# Side-chain swaps in a minibinder against shikimate kinase

The target is shikimate kinase from Planctomycetaceae: MRVILIGYRGSGKSVVGRALAPRLGLDFVDADVEIESRAGQTIAGIFAEEGEAGFRVRERTVMVQLCGRDNLVIAAGGGAVLDADTRADWARSDSPVVWLTASAEELQSRIATDATTDARRPALTDGSVLEEISAVLAEREAVYRNCATLMIETGQLTINDVVERIVSALADGRSHEKDPATGDGRKEN

The starting binder has 63 residues: MKSEKEKKYEEQYEIWLELVEDYAKKKGLKVKEPQVPSKKQFFKLLDKNPNFFKEIVIFLLNQ

Predicted complex (target, then binder):
Amino acid sequence: MRVILIGYRGSGKSVVGRALAPRLGLDFVDADVEIESRAGQTIAGIFAEEGEAGFRVRERTVMVQLCGRDNLVIAAGGGAVLDADTRADWARSDSPVVWLTASAEELQSRIATDATTDARRPALTDGSVLEEISAVLAEREAVYRNCATLMIETGQLTINDVVERIVSALADGRSHEKDPATGDGRKEN
Amino acid sequence: MKSEKEKKYEEQYEIWLELVEDYAKKKGLKVKEPQVPSKKQFFKLLDKNPNFFKEIVIFLLNQ
């Protein structure tokens, strides 16, 4: 079994994934950590030398290898879903894709109150930067929704609450697995 | 003494270093001395791509 956690940075993917994995009897891998280990340098270093495109190529390579392993909870980076082949691999393997979500307003609030984005840093708290972050998140939201098999809104939940909801939903989802048409409540006698 | 451009670039470099440190901390990464570009290398990236700072900020905050 492979469980994929998706969502933006700050959604708790790594913390939730580390707590979830033992509850399911699975190992845990953070894909960004794996990318850094294989590259021998940080994400920031990869981005500085190769740009986002170079990082996405490395990310895709790691995702292919992780999808060849069983018994794994994978915390995927926030942009890993942008690769259509990666999404297709998850769908073909029937891997649960758990979207840890927060509202756009909550995300903007977390960004605005993060120590690295406080009011002393106008380059980060400029309204145009925040608007662009929101626009990027809105574009990604459609992709997250289309590939997610489960959505957990993390807002006011503790890590334990999130983990319990995932465990419960995965147990129910296995008995509840069906095509999208039956999910809209259509029943014919 | 410094031009407005140099002042802006230095501010962006400092923010870059802080975002990288915060990213590593939130991932629970073991400290390997992270290899980040030198200030000089970073300024060359800014000259090469006017949108580089915005792109990396959005990337690090969303990854």
């Amino acid at each position: 079994m492979r469980v994929i956690l998706i969502g933006y940075r700050g959604s708790g993917k790594s913390v939730v994934g580390r707590a979830l994995a033992p509850r399911l009897g699975l190992d845990f891998v953070d894909a960004d950590v794996e990318i850094e280990s294989r590259a021998g340098q940080t994400i920031a270093g990869i981005f500085a030398e190769e740009g986002e495109a170079g990082f996405r190529v490395r990310e895709r390579t790691v995702m292919v290898q992780l999808c060849g392993r069983d018994n794994l909870v994978i915390a995927a980076g926030g942009g890993a879903v942008l690769d259509a082949d990666t999404r297709a691999d998850w769908a073909r393997s029937d891997s649960p894709v758990v979207w840890l979500t927060a509202s756009a307003e909550e995300l903007q609030s977390r960004i605005a109150t993060d120590a690295t984005t406080d009011a002393r840093r106008p380059a980060l708290t400029d309204g145009s930067v925040l608007e662009e972050i929101s626009a990027v998140l809105a574009e990604r939201e459609a992709v997250y929704r289309n590939c997610a098999t489960l959505m957990i809104e993390t807002g006011q939940l503790t890590i334990n609450d999130v983990v319990e909801r995932i465990v419960s939903a995965l147990a129910d989802g296995r008995s509840h697995e069906k095509d999208p048409a039956t999910g809209d409540g259509r029943k014919e006698n | 003494m410094k031009s407005e451009k140099e002042k802006k670039y230095e501010e962006q470099y400092e923010i870059w270093l802080e975002l990288v440190e915060d990213y590593a901390k939130k991932k629970g990464l073991k400290v390997k001395e992270p290899q980040v570009p030198s200030k000089k290398q970073f300024f060359k990236l800014l000259d090469k791509n006017p949108n580089f700072f915005k792109e990396i900020v959005i990337f690090l905050l969303n990854q």

The site on the target includes a hydrophobic patch formed by Ile43, Ala44, Phe47, Ala48 and Phe55. It also takes in basic residues (Arg9, Lys13, Arg56), acidic ones (Asp30, Asp32, Glu59), a glycine loop from Gly77 to Gly79, and a helical surface bearing Leu124, Glu132 and Val136. Every structure and outcome described here is computed, and none is measured.

Each mutant is built on, and compared with, the best design so far, called the incumbent. The first incumbent is the starting binder, which cannot be placed on the target with confidence.

## Phe59→Leu

Swapping Phe59 for leucine in the binder's third helix is predicted to be damaging. The side chain becomes smaller and loses its ring, but neither design has a reliable pose, so contacts cannot explain the result.

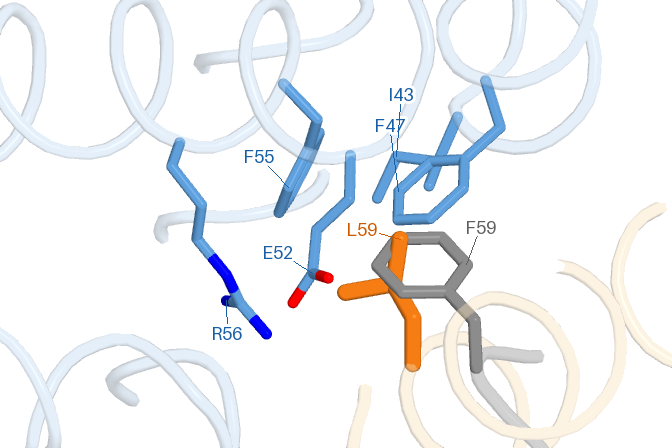
Phe59→Leu near target Ile43, Phe47 and Phe55, with the old side chain gray, the new one orange and target residues blue. Each close-up shows one of several predicted models, with close polar atoms joined by dashes; the text counts only contacts that most of the models share.

## Pro34→Val

Pro34→Val, in a binder loop, is a predicted loss. Proline restricts the backbone, so valine may loosen the loop, though the binding mode remains too uncertain to say. The starting binder stays the incumbent.

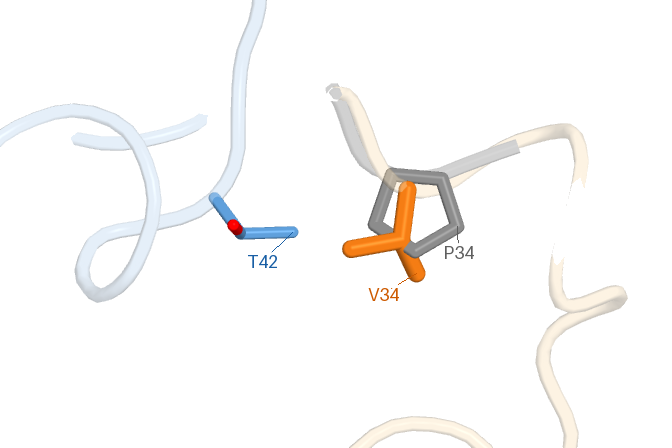
Pro34→Val beside target Thr42.

## Lys26→Glu

With Lys26→Glu in its first helix, the binder is predicted to bind more tightly. It now adopts a credible pose, in which Glu26 forms a salt bridge with target Arg9 and a hydrogen bond to the backbone of target Gly10. A lysine here would put positive charge beside that arginine, so the swap plausibly turns repulsion into attraction. Glu26 is carried forward.

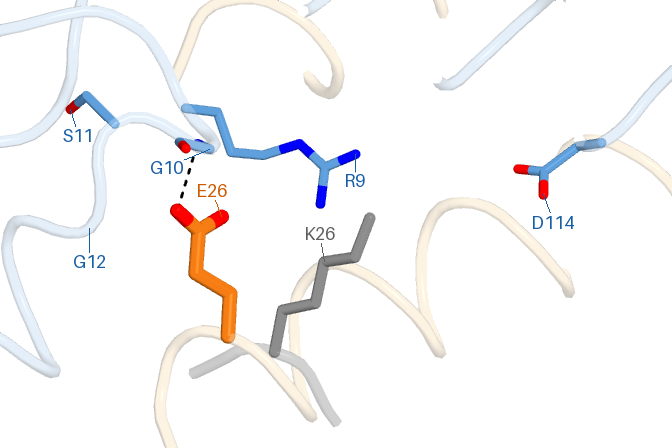
Lys26→Glu with target Arg9, Gly10, Ser11, Gly12 and Asp114.

## Gln63→Arg

Gln63→Arg, at the binder's C-terminus, is expected to hurt. Glutamine hydrogen-bonds to target Asp32, Arg56 and Glu59, its neutral amide serving partners of either charge. Arginine makes salt bridges with both acids but brings its positive charge close to target Arg56, and the residue's backbone hydrogen bond to target Gly78 disappears. Binder Leu61 and Asn62 pick up backbone hydrogen bonds, which apparently do not compensate.

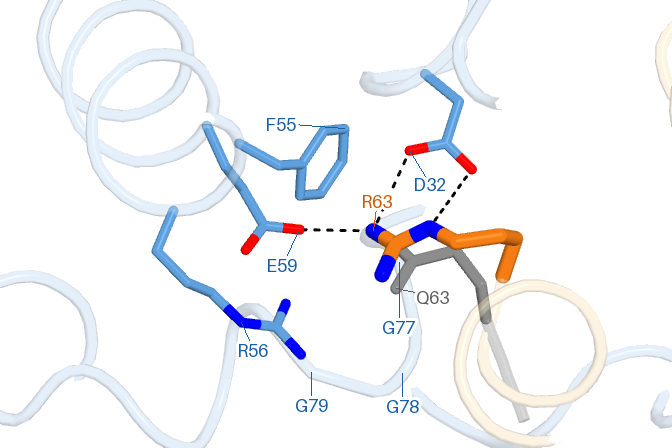
Gln63→Arg among target Asp32, Arg56, Glu59 and the glycine loop.

## Lys27→Tyr

The first-helix mutant Lys27→Tyr is predicted to bind more weakly. In the incumbent, Lys27 lies against target Asp30 and Asp32 and forms salt bridges with both. The mutant has no dependable pose, probably because a neutral ring cannot replace that charge pairing.

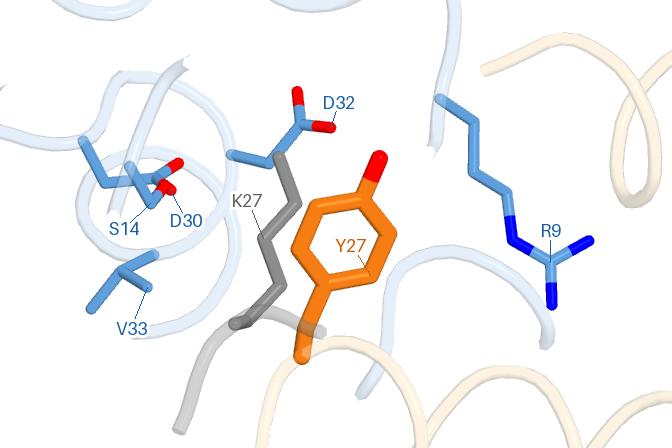
Lys27→Tyr near target Asp30, Asp32 and Val33.

## Tyr23→Asn + Lys27→Tyr

Combining Tyr23→Asn + Lys27→Tyr gives a predicted loss. Binder Tyr23, a helical turn from Lys27, hydrogen-bonds to target Asp32 and rests against both it and Ile43. Asparagine may be too short and polar to cover that surface, and the mutant's placement is uncertain. Since Lys27→Tyr is unfavorable alone, the asparagine's share is unknown.

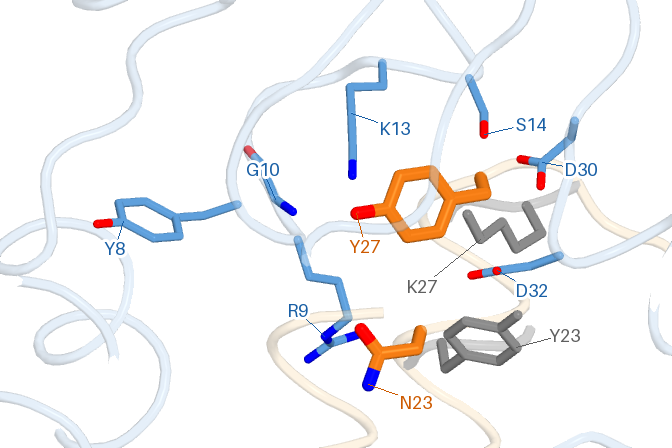
Tyr23→Asn + Lys27→Tyr laid onto the earlier design's pose, near target Arg9, Lys13, Asp30 and Asp32.

## Glu26→Gly + Leu60→Lys

Glu26→Gly + Leu60→Lys is predicted to be severely damaging, and the complex is no longer well defined. Glycine removes the carboxylate that pairs with target Arg9 and tends to destabilize helices. In the binder's third helix, Leu60 hydrogen-bonds through its backbone to the same arginine, so lysine there may add repulsion. Either swap, or both, could be responsible.

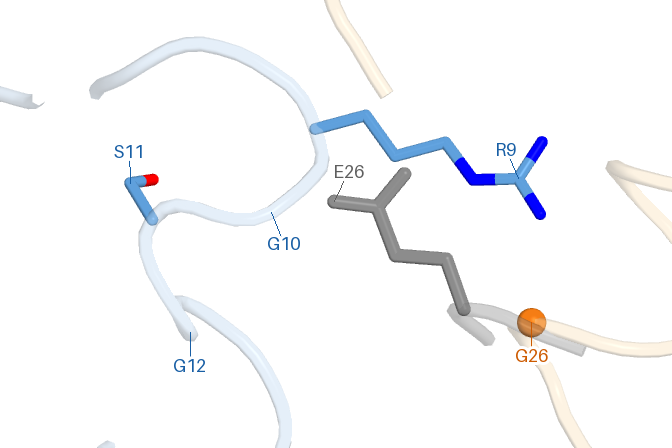
Glu26→Gly beside target Arg9, Gly10, Ser11 and Gly12.

## Trp16→Phe

Trp16→Phe, in the binder's first helix, is predicted to be advantageous. Both rings sit against target Ala44, so the local contact does not explain the gain. Elsewhere, binder Tyr23 gains a hydrogen bond to target Glu36, while binder Lys54 and Phe59 lose some packing and binder Glu18 nears the like-charged target Asp114. The smaller ring may let the helix settle differently. Phe16 joins Glu26 in the incumbent.

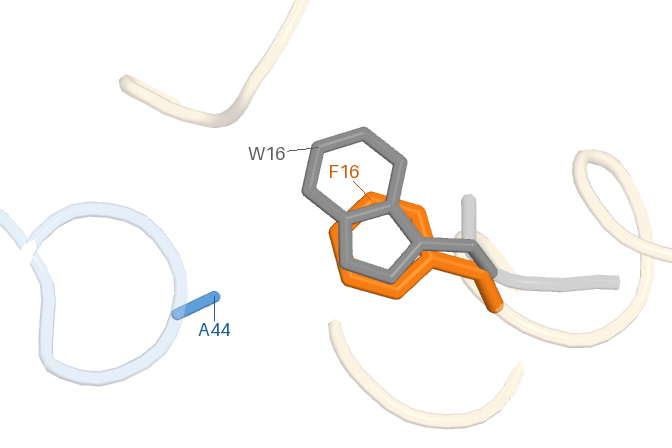
Trp16→Phe next to target Ala44.

## Phe59→Trp

Phe59→Trp brings a large predicted loss. Phenylalanine lies on target Ile43, Phe47 and Phe55, and tryptophan touches the same residues. In the first helix, however, binder Tyr23 loses its hold on target Glu36, and binder Lys27 leaves target Val33. The bulkier indole may fit the patch only by shifting the rest of the binder.

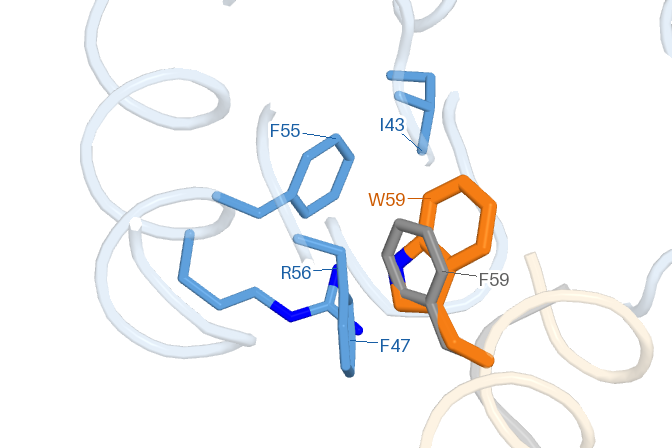
Phe59→Trp with target Ile43, Phe47, Phe55 and Arg56.

## Glu11→Met + Phe59→Ser

The mutant Glu11→Met + Phe59→Ser is predicted to bind far more weakly and cannot be positioned reliably. Glu11, in the binder's first helix, only grazes target Pro122 and Ala123, whereas Phe59 covers part of the hydrophobic patch. Trading that ring for a small polar serine is the likelier cause, although neither swap is tested alone.

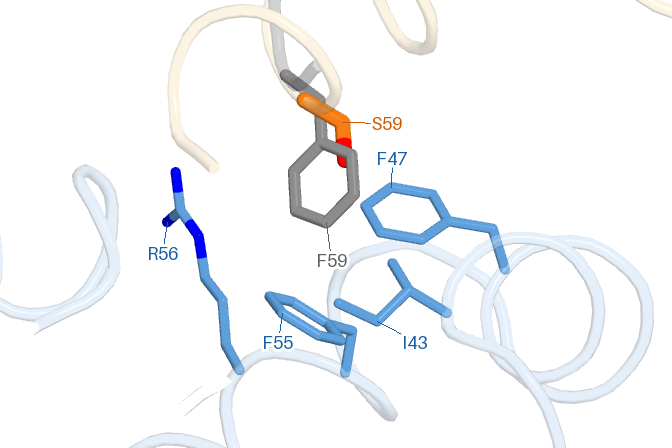
Phe59→Ser facing target Ile43, Phe47, Phe55 and Arg56.

## Phe59→Leu with Phe16 and Glu26 in place

On the present incumbent, Phe59→Leu is again expected to hurt. This time a pose is available, and leucine still reaches target Ile43, Phe47 and Phe55. Binder Phe52 loses contact with target Ala48, and the hydrogen bonds at the binder's C-terminus rearrange. Hydrophobicity alone seems insufficient: a flat phenyl ring probably matches this aromatic patch better than either the smaller leucine or the larger tryptophan.

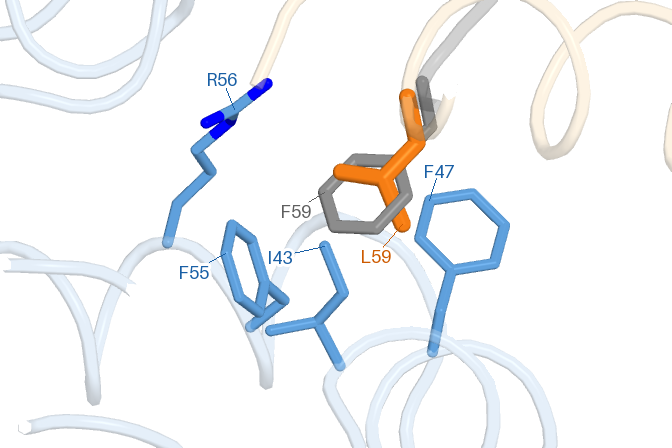
Phe59→Leu against target Ile43, Phe47, Phe55 and Arg56.

## Gln63→Asp

Gln63→Asp is predicted to be highly damaging. Aspartate gains a salt bridge with target Arg56, but it sits near the negative target Glu59 and gives up glutamine's hydrogen bonds to target Asp32 and Glu59, along with much of its packing. This mirrors the arginine mutant and suggests that either charge meets a like-charged neighbor in this pocket.

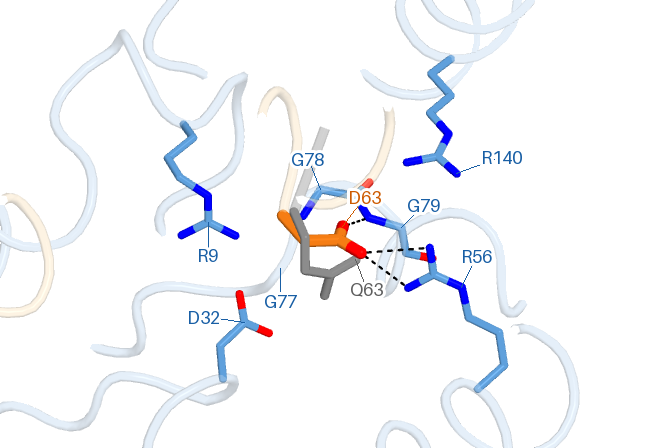
Gln63→Asp with target Asp32, Arg56 and Gly77 to Gly79.

## Phe59→Tyr + Gln63→Met

A large predicted loss follows Phe59→Tyr + Gln63→Met, with no trustworthy pose. Tyrosine adds a hydroxyl to the ring that faces the hydrophobic patch. Methionine is about as long as glutamine but lacks the amide that bonds to target Asp32, Arg56 and Glu59. Both are plausible liabilities, and their effects cannot be separated.

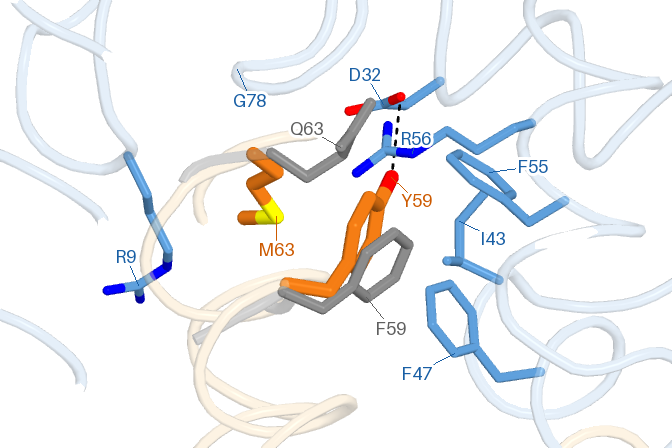
Phe59→Tyr + Gln63→Met among target Asp32, Ile43, Phe47, Phe55 and Arg56.

## Pro37→Tyr

The loop mutant Pro37→Tyr is predicted to bind more weakly. Proline touches target Ala48, and tyrosine keeps that contact while adding packing against target Gly45 and a hydrogen bond to its backbone. Yet binder Tyr23 parts from target Glu36, and binder Gln63 from target Ile43. The local additions may cost loop rigidity or fit elsewhere.

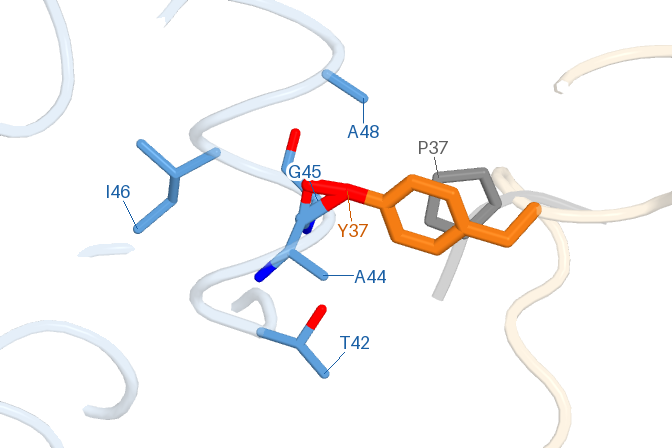
Pro37→Tyr beside target Thr42, Gly45 and Ala48.

## Tyr23→Phe + Phe52→Leu

Tyr23→Phe + Phe52→Leu yields a large predicted gain. Without its hydroxyl, binder residue 23 gives up target Glu36, stays against target Asp32 and Ile43, and now also meets target Arg9. In the third helix, Leu52 only brushes target Phe47 and Ala48, where phenylalanine was packed.

Binder Val20 gains contact with target Thr42, and binder Gln35 forms a main-chain hydrogen bond with that threonine. Binder Glu18 also moves away from target Asp114, although some packing by binder Pro37 and Ile58 is lost. The pattern suggests a reseating of the binder, for which neither swap can be credited alone. Both enter the incumbent.

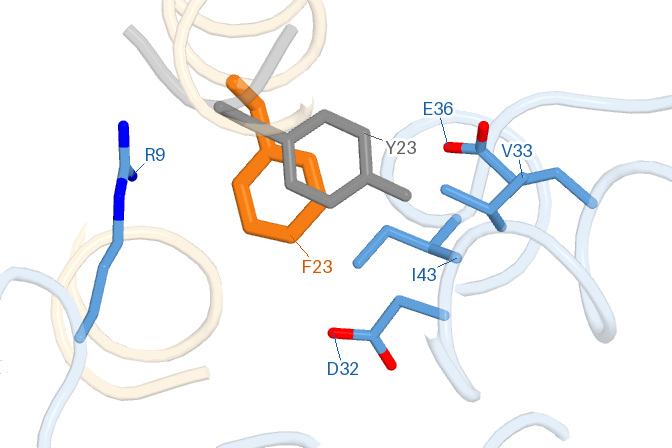
Tyr23→Phe with target Arg9, Asp32, Val33, Glu36 and Ile43.

## Ile56→Glu

Ile56→Glu, in the binder's third helix, is expected to hurt badly. Isoleucine nestles against target Phe47 and Ala48, which offer a carboxylate no compensating charge. The mutant has no convincing pose, consistent with the cost of stripping water from a charged group on a nonpolar surface.

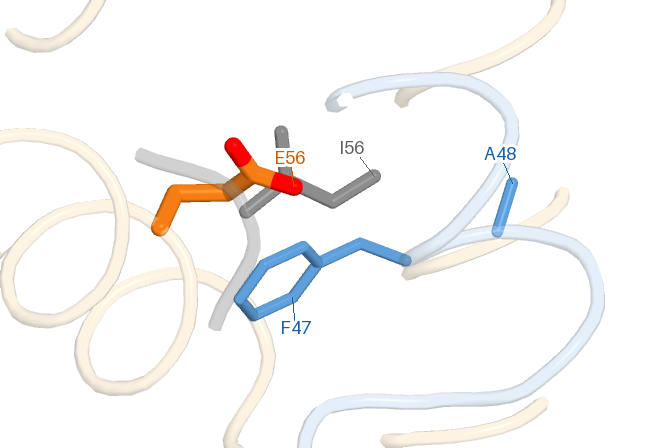
Ile56→Glu beside target Phe47 and Ala48.

## The design and what the target wants

The best design overall carries Trp16→Phe + Tyr23→Phe + Lys26→Glu + Phe52→Leu: MKSEKEKKYEEQYEIFLELVEDFAKEKGLKVKEPQVPSKKQFFKLLDKNPNLFKEIVIFLLNQ

It is predicted to bind far more tightly than the starting binder, and its interface is modelled with confidence.

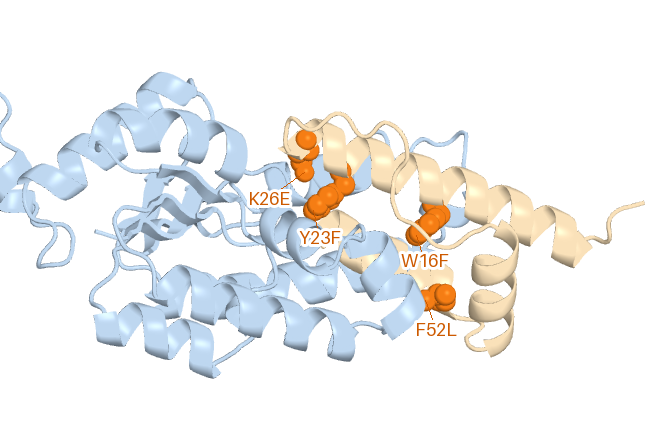
The whole final complex, with the target pale blue, the binder pale orange and the side chains that differ from the start as orange spheres.

The predictions favor a binder that covers the target's hydrophobic patch with closely fitted nonpolar side chains: phenylalanine at 59, isoleucine at 56 and phenylalanine in preference to tryptophan at 16. Phe23 and Leu52 are favored as a pair. Binder Ile15, Phe53 and Val57 also gather around target Leu124, though no mutant tests them.

Around that core, the predictions favor complementary charges, with binder Glu26 facing target Arg9 and binder Lys27 facing target Asp30 and Asp32. Where the target's charges are mixed, at Asp32, Arg56 and Glu59, they favor the neutral donor and acceptor of binder Gln63.

They disfavor either charge at binder position 63, an acid at 56, lysine at 26, tyrosine at 27 or 37, and a smaller or larger side chain at 59. Both tested loop prolines, at 34 and 37, fare better than their replacements. A new salt bridge or hydrogen bond does not by itself bring a predicted gain, so each swap is best judged across the whole interface.